The target is a nuclear transport factor 2 family protein from Roseobacteraceae.

Target sequence: MEQRTEVVYRYIRALNESDLNTISDLFSDTVVALDPVGTKRIDGRAALLEFFKNGPFTRSIHAELEGQVRLAGNSAAFAFIAHSDGKEMHIIDVFEFDEHNQIAKLLAYWSNANVVNLD

Starting nanobody, numbered sequentially along the chain: QVQLQESGGGLVQAGGSLRLSCAASGSGVRIRTVTWYRQAPGKQREWVATMYRFGYILYASSVEGRFTLSRDNAKNTVYLQMNSLKPEDTAVYYCNLFQNGKKYWGQGTQVTVSS

The two are predicted to dock like this:
Amino acid sequence: MEQRTEVVYRYIRALNESDLNTISDLFSDTVVALDPVGTKRIDGRAALLEFFKNGPFTRSIHAELEGQVRLAGNSAAFAFIAHSDGKEMHIIDVFEFDEHNQIAKLLAYWSNANVVNLD
Amino acid sequence: QVQLQESGGGLVQAGGSLRLSCAASGSGVRIRTVTWYRQAPGKQREWVATMYRFGYILYASSVEGRFTLSRDNAKNTVYLQMNSLKPEDTAVYYCNLFQNGKKYWGQGTQVTVSS
């Protein structure tokens, strides 16, 4: 029973249900998100909610975990495939948690090289 | 293509139990993430529970402690054991499976809980 593993599964469900309330609950007020790393930086929970509302949650998403959630230090790393709009994105996320087990940093690793068109 | 069939619904007295089944069939079926939803007449569909690929399960707070998901991989079937049923559990219950870029739904099974 790992609280941080549960956070990852709640995040995956939130993606699949376009659940902004769960996103708000899981992330620190001062979260920093790099999604993807090297391209886009989002600072703060309010900006992160706008990012989801105006981007990913404007379409149907289905995320499936690949392998186990890996826990180390104050971090969780996990791989998943996100399906949306006839495309398949292969993503690795890293969460860094604060002392309250909220997500303080999100690092999303993907690029166009990791997008597969299904049609 | 994947086909889902729910079964096990019926009429039950409050406090009783039912076991719903969601059987998956079709070529290349892989049960990874399975979700149960329910919908009462005139209401929005409500999330009930999700079983993830490696056996991790999340329940809605309204059913936690009363409902239990399990699976039988040999039969490609997921079960929803519903105990301590209440009238507010009355709904059509649907299972959902995602595979090959597509969501698959069953036809639903009616659960009616009388007071």

Every structure and binding outcome described here is computed, and none has been measured.

The first round pairs Y56F in the binder's CDR2 with F98L in CDR3. Tyr56 rests against Glu6 and Tyr9 on a target helix, and Phe98 against His62 and His83 on the target's strands. For the binder carrying both mutations, association is predicted to be strongly disfavored relative to the starting sequence, which remains the working design. The variant finds no reliable placement. It loses a hydroxyl at one site and an aromatic ring at the other, and this round cannot apportion the cost.

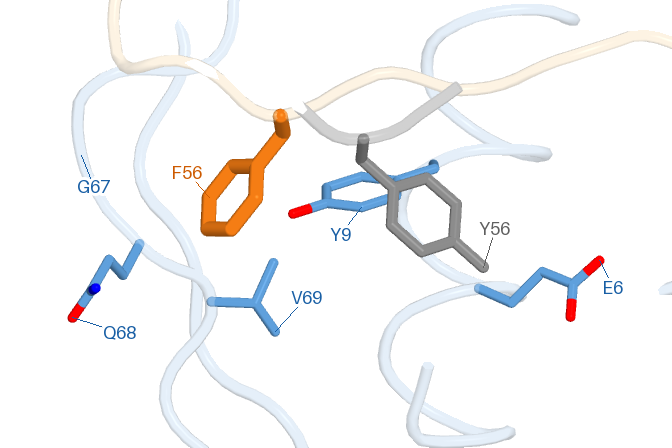
Y56F near target Glu6, Tyr9 and Gly67, with the old side chain gray, the new one orange and target residues blue. These views use one predicted model apiece and draw its polar contacts as dashes; the text follows the consensus of the predictions, so the two can differ.

Round two changes Tyr56 alone, with Y56W enlarging the ring that meets target Glu6 and Tyr9. The likely effect is that binding gets weaker, and the mutation is dropped. No dependable binding geometry emerges. Tryptophan is also aromatic, but its bulkier indole may fit this stretch of helix less well than tyrosine does.

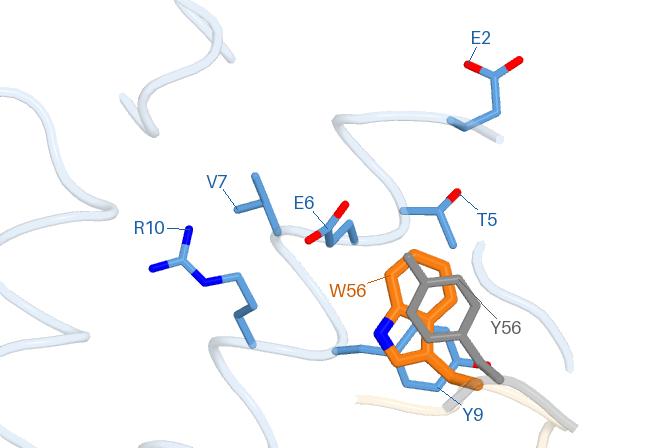
Y56W overlaid on the earlier pose, near target Glu6, Tyr9 and Arg10.

Round three makes I57L at the next CDR2 position, where isoleucine has no consistent contact with the target. The mutation has essentially no effect on predicted binding, so Ile57 stays. Leucine is equally uninvolved, as might be expected when one hydrophobic isomer replaces another outside the contact surface.

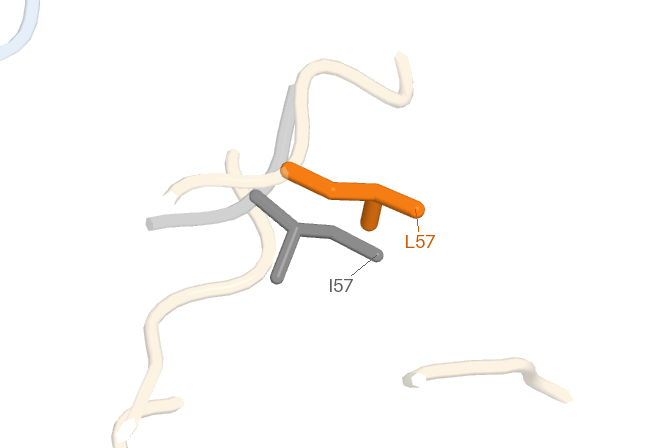
I57L, with no target residue near enough to be drawn.

In round four, K103S shortens a CDR3 lysine that only grazes target Asn16 and His62. Predicted affinity falls relative to the working design, which keeps its lysine. The variant's position on the target is uncertain. Such light contacts hardly explain the loss, though the lysine's reach or positive charge may contribute.

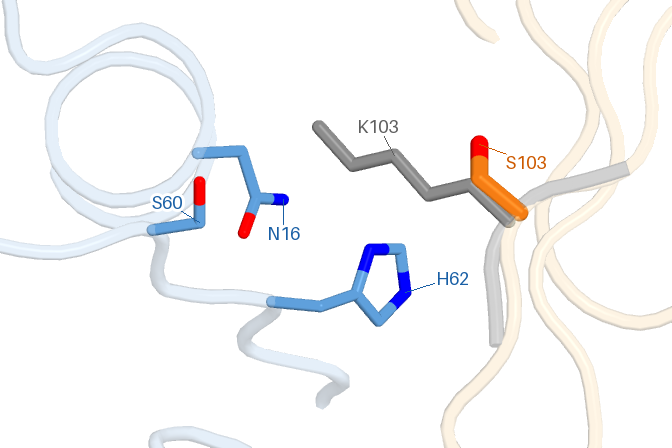
K103S beside target Asn16, Ser60 and His62.

Round five introduces Y52R in CDR2. Tyr52 lies against target Tyr9 and hydrogen-bonds to the helix backbone at Tyr9 and Arg13. With arginine here, modelled association is heavily disfavored, and the mutation is discarded. The complex has no well-defined arrangement. A flexible, charged chain is probably a poor substitute for a flat ring, particularly so close to the target's own positively charged Arg13.

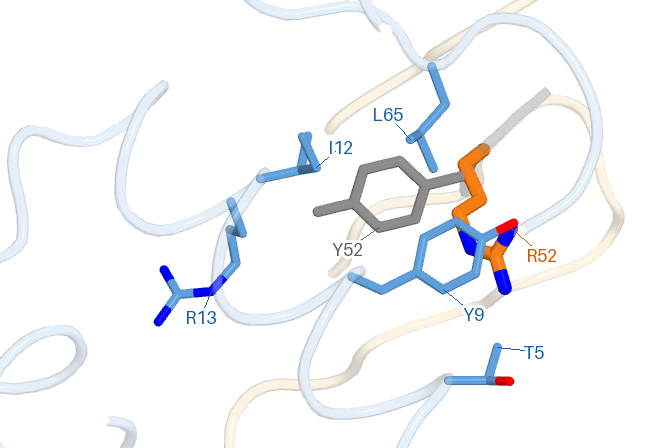
Y52R overlaid on the earlier pose, near target Tyr9, Ile12 and Arg13.

Round six combines Y56W and K103S, altering the binder's contact with target Glu6 and Tyr9 along with its light touch on Asn16 and His62. The expected result is much weaker binding, and neither mutation is kept. The variant cannot be placed with confidence. Each change is unfavorable alone, and their costs appear to accumulate.

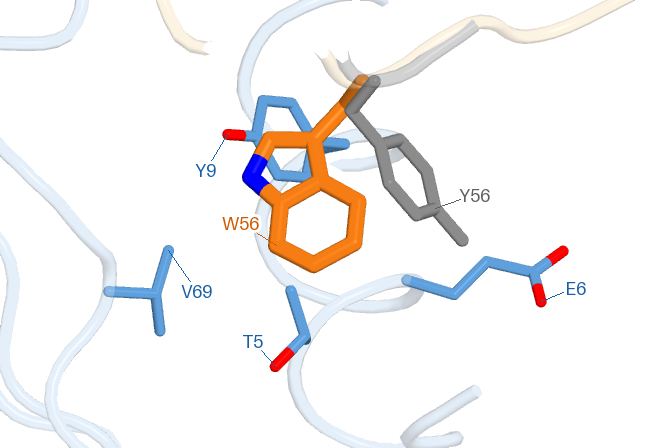
Y56W from the double mutant, overlaid on the earlier pose near target Thr5, Glu6 and Tyr9.

Round seven brings two CDR2 mutations, Y52S and L58G. Tyr52 supplies its ring contact with target Tyr9 and its backbone hydrogen bonding, while Leu58 lies across target Tyr9, Arg10 and Arg13. The pair weakens predicted binding and is set aside. No settled binding mode results. Both replacements remove much of the surface that covers the helix, a plausible cause, although their separate effects are unknown.

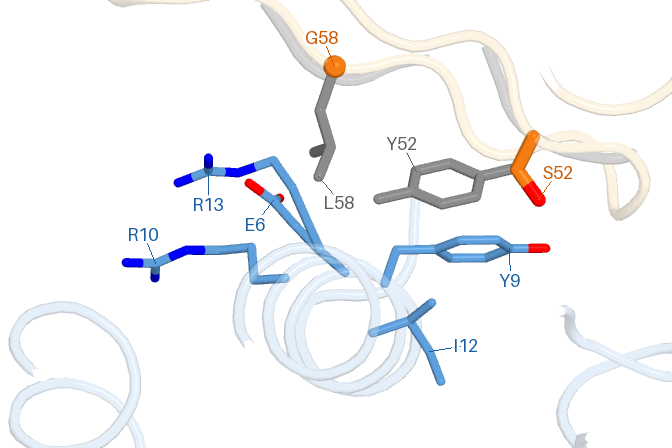
Y52S and L58G overlaid on the earlier pose, near target Tyr9, Arg10, Ile12 and Arg13.

Round eight tests R53Q with F98T. Binder Arg53, in CDR2, brushes target Leu65 and Glu66, and Phe98 sits against target His62 and His83. Computed affinity decreases, leaving the working design unchanged. The variant's orientation is unresolved. Threonine cannot offer the histidines a broad aromatic face, but the loss of a positive charge near Glu66 could also be responsible.

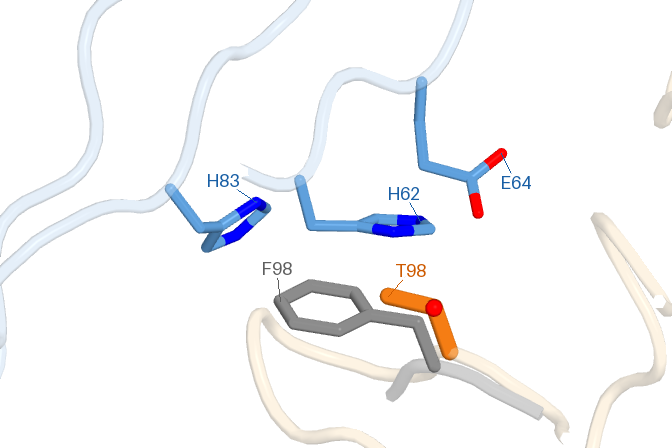
F98T overlaid on the earlier pose, near target His62, Glu64 and His83.

In round nine, Y52F removes only the hydroxyl from the tyrosine that touches target Tyr9 and hydrogen-bonds to the helix backbone. For this binder, association is predicted to be strongly favored, and it becomes the working design. Phe52 gives up the hydrogen bonding, keeps the contact with Tyr9 and adds one with target Ile12. The site seems to suit a nonpolar ring. Burying a hydroxyl means stripping away its water, a cost that hydrogen bonds do not always repay.

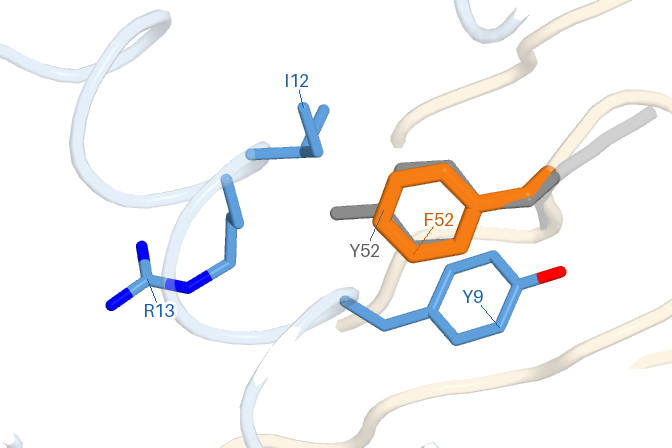
Y52F among target Tyr9, Ile12 and Arg13.

Round ten applies the same chemical change at another tyrosine, with Y56F alone on the Phe52 design. Tyr56 still borders target Glu6 and Tyr9. The likely effect is far weaker binding, so the tyrosine is retained. The model no longer settles on a credible complex. The hydroxyl appears to matter here, and this mutation may account for the loss in round one. The contacts do not show why, since no hydrogen bond from Tyr56 is evident.

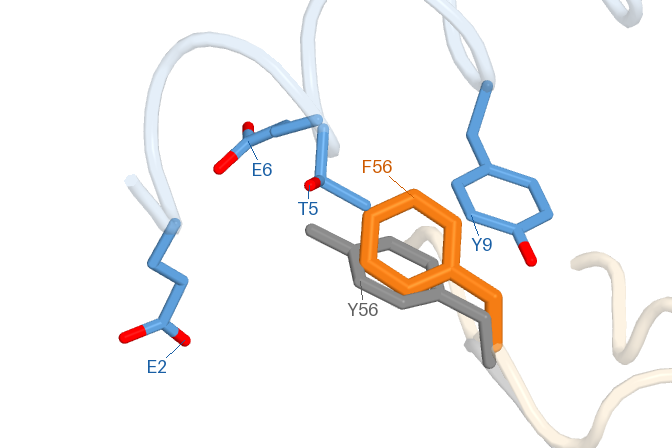
Y56F overlaid on the earlier pose, near target Thr5, Glu6 and Tyr9.

Round eleven tries Y56R, replacing the same ring beside target Glu6 and Tyr9 with a positively charged chain. The mutation sharply weakens predicted binding and is not adopted. There is no trustworthy placement, and thus no evidence of a salt bridge to Glu6. With tryptophan, phenylalanine and arginine all faring worse, the position seems to need tyrosine's particular combination of shape and polarity.

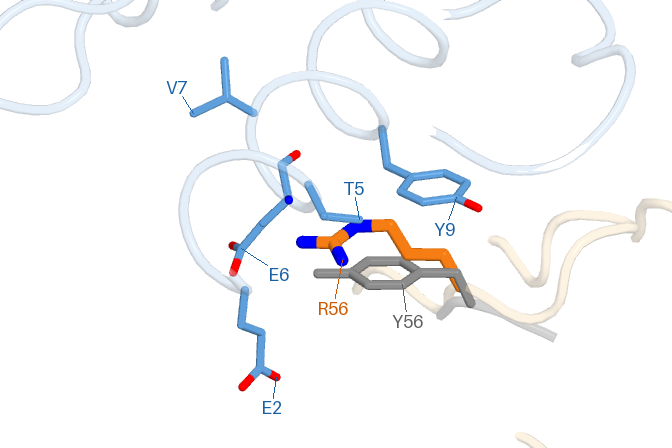
Y56R overlaid on the earlier pose, near target Glu2, Glu6 and Tyr9.

Round twelve makes F54M in CDR2, where the phenylalanine leans on target Gly67. Predicted affinity roughly matches that of the working design, and Phe54 stays. Methionine makes only glancing contact with target Tyr9 and Gly67. Since this costs so little, the ring at position 54 is probably not a major anchor.

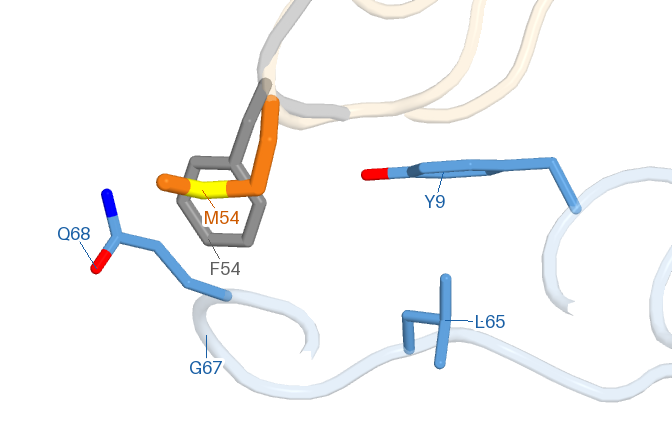
F54M near target Tyr9, Leu65, Gly67 and Gln68.

Round thirteen puts methionine at another phenylalanine, with F52M replacing the ring that meets target Tyr9 and Ile12. Modelled association is strongly disfavored relative to the working design, which keeps Phe52. Met52 still touches both residues and reaches target Arg13 too, so the contacts alone do not explain the drop. Hydrophobicity seems insufficient here: a rigid, flat ring may fit more closely and lose less freedom on binding than a flexible chain.

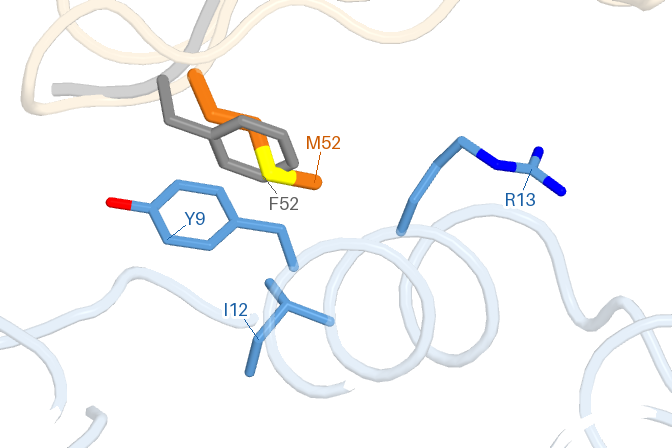
F52M among target Tyr9, Ile12 and Arg13.

Round fourteen couples R32P in CDR1 with F98T. Binder Arg32 lies against target Glu64, and Phe98 against target His62 and His83. Binding is expected to become much weaker, and both mutations are dropped. The binder lacks a clear position on the target. Proline removes a positive charge beside a glutamate and could distort the loop, while threonine removes the ring beside the histidines. Either could be to blame.

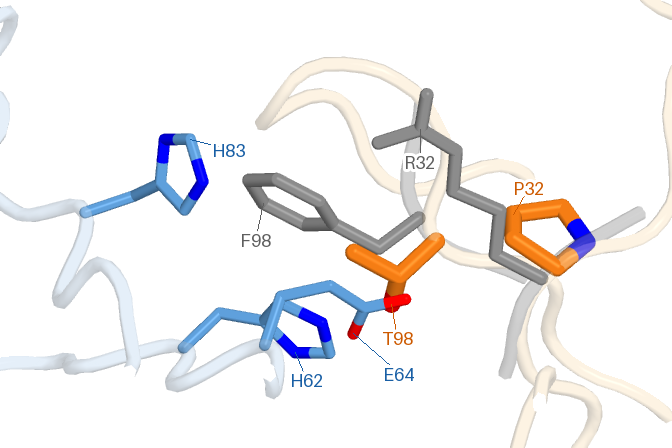
R32P and F98T overlaid on the earlier pose, with target His62, Glu64 and His83.

In round fifteen, F52E substitutes a carboxylate for the ring against target Tyr9 and Ile12. It greatly weakens predicted binding, so Phe52 again remains. No convincing complex forms in the model. Although target Arg13 is nearby, any attraction to it is probably outweighed by losing the ring and pressing a charge against a nonpolar patch.

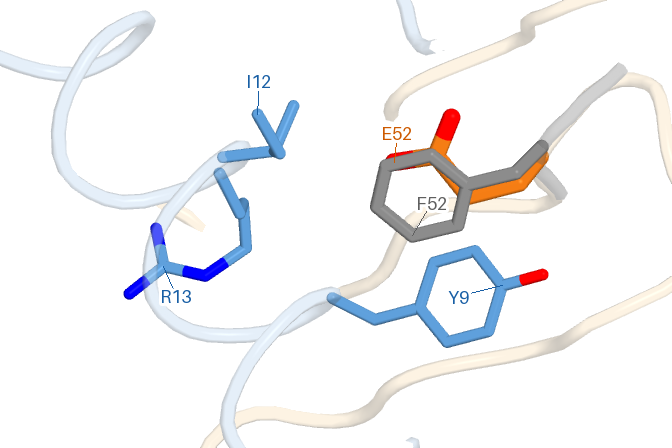
F52E near target Tyr9, Ile12 and Arg13.

Round sixteen combines L58Q and F98P. Binder Leu58 covers target Tyr9, Arg10 and Arg13, while Phe98 engages the two target histidines. Computed affinity falls steeply, and the working design stands. The variant's binding geometry is indeterminate. Glutamine makes the helix contact more polar, and proline both removes an aromatic ring and constrains the CDR3 backbone. The two effects cannot be separated.

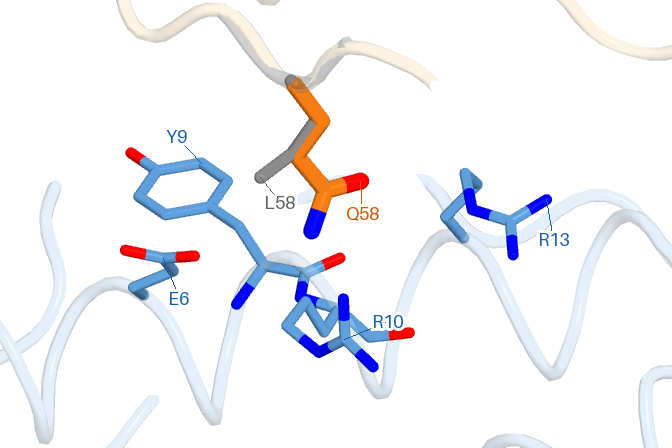
L58Q overlaid on the earlier pose, near target Glu6, Tyr9, Arg10 and Arg13.

Round seventeen joins F54N to G101R. Binder Phe54 rests on target Gly67, whereas Gly101 in CDR3 has no persistent target contact. For the binder carrying both, predicted association is favored, and this variant becomes the working design. Asn54 hydrogen-bonds to target Tyr9. Arg101 forms a salt bridge with target Glu88 and lies against both that residue and Leu118. Its long chain apparently extends the interface to a patch that glycine cannot reach, but either new interaction, or both, could underlie the gain.

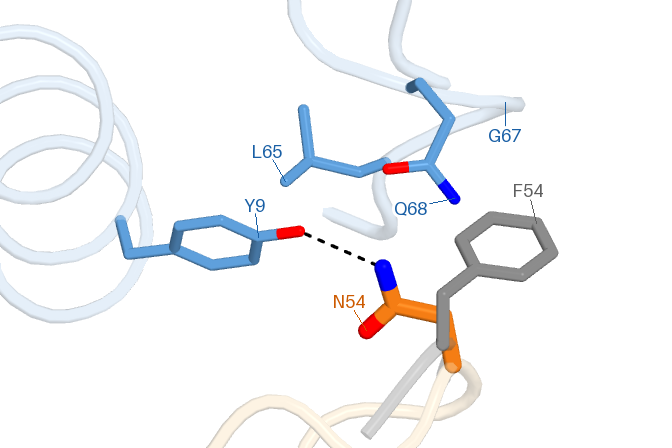
F54N near target Tyr9, Leu65, Gly67 and Gln68.

Round eighteen makes T33D in CDR1, where the threonine touches target His62 and hydrogen-bonds to target Glu64. The likely effect is that binding gets neither stronger nor weaker, and Thr33 is kept. Asp33 stays against His62 and hydrogen-bonds to it instead of Glu64. Binder Arg32 and Arg53 gain salt bridges to Glu64, and Asn54 gains a hydrogen bond to the backbone of target Gly67. These additions may merely offset the lost bond and the cost of placing an acid near Glu64.

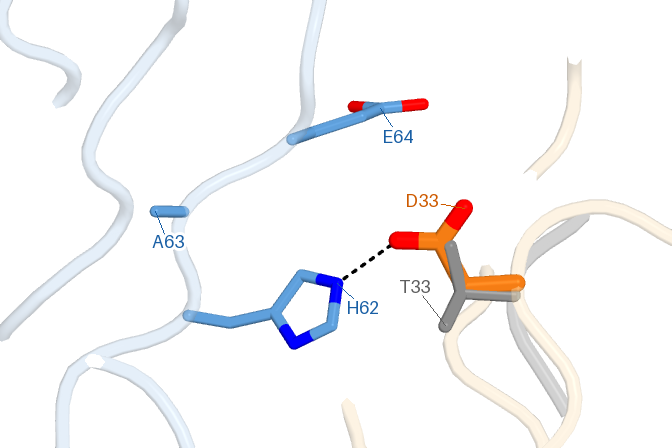
T33D beside target His62, Ala63 and Glu64.

The best design overall carries Y52F, F54N and G101R. It is predicted to bind far better than the starting nanobody, with moderate confidence in the modelled interface.

Final sequence: QVQLQESGGGLVQAGGSLRLSCAASGSGVRIRTVTWYRQAPGKQREWVATMFRNGYILYASSVEGRFTLSRDNAKNTVYLQMNSLKPEDTAVYYCNLFQNRKKYWGQGTQVTVSS

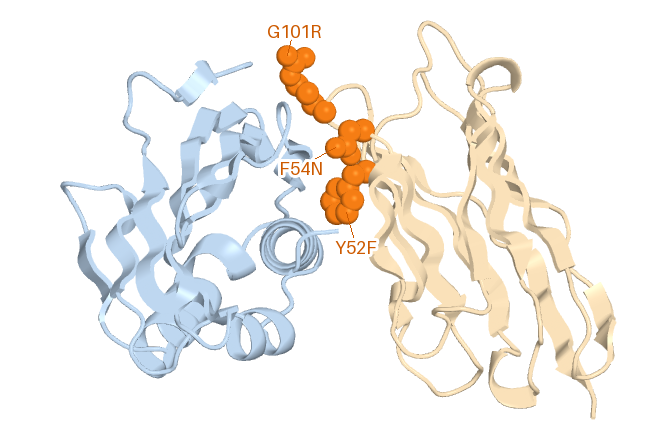
The final complex, with the target pale blue, the binder pale orange and the side chains that differ from the start as orange spheres.

The predictions favor a binder that covers the target's helix around Tyr9 with closely matched side chains. Binder position 52 wants a nonpolar aromatic ring against Tyr9 and Ile12: phenylalanine does best, and methionine, arginine and glutamate are to be avoided. Position 56 favors tyrosine with its hydroxyl intact. Leu58 is worth keeping over target Tyr9, Arg10 and Arg13, though it is only ever changed alongside another residue. Two untested framework residues complete this face, with Trp47 against target Arg13 and Tyr37 hydrogen-bonded to target Glu17.

On the target's strands, the models favor keeping Phe98 against His62 and His83, again on the evidence of paired mutations, and Lys103 beside His62. Threonine or aspartate serves at binder position 33, and positions 54 and 57 tolerate some change. Asn54 and Arg101 are favored together, offering a hydrogen bond to target Tyr9 and a long cationic chain for target Glu88. Variants that trade contacting rings for small residues or introduce prolines fare poorly, and additional polar contacts do not by themselves guarantee stronger predicted binding.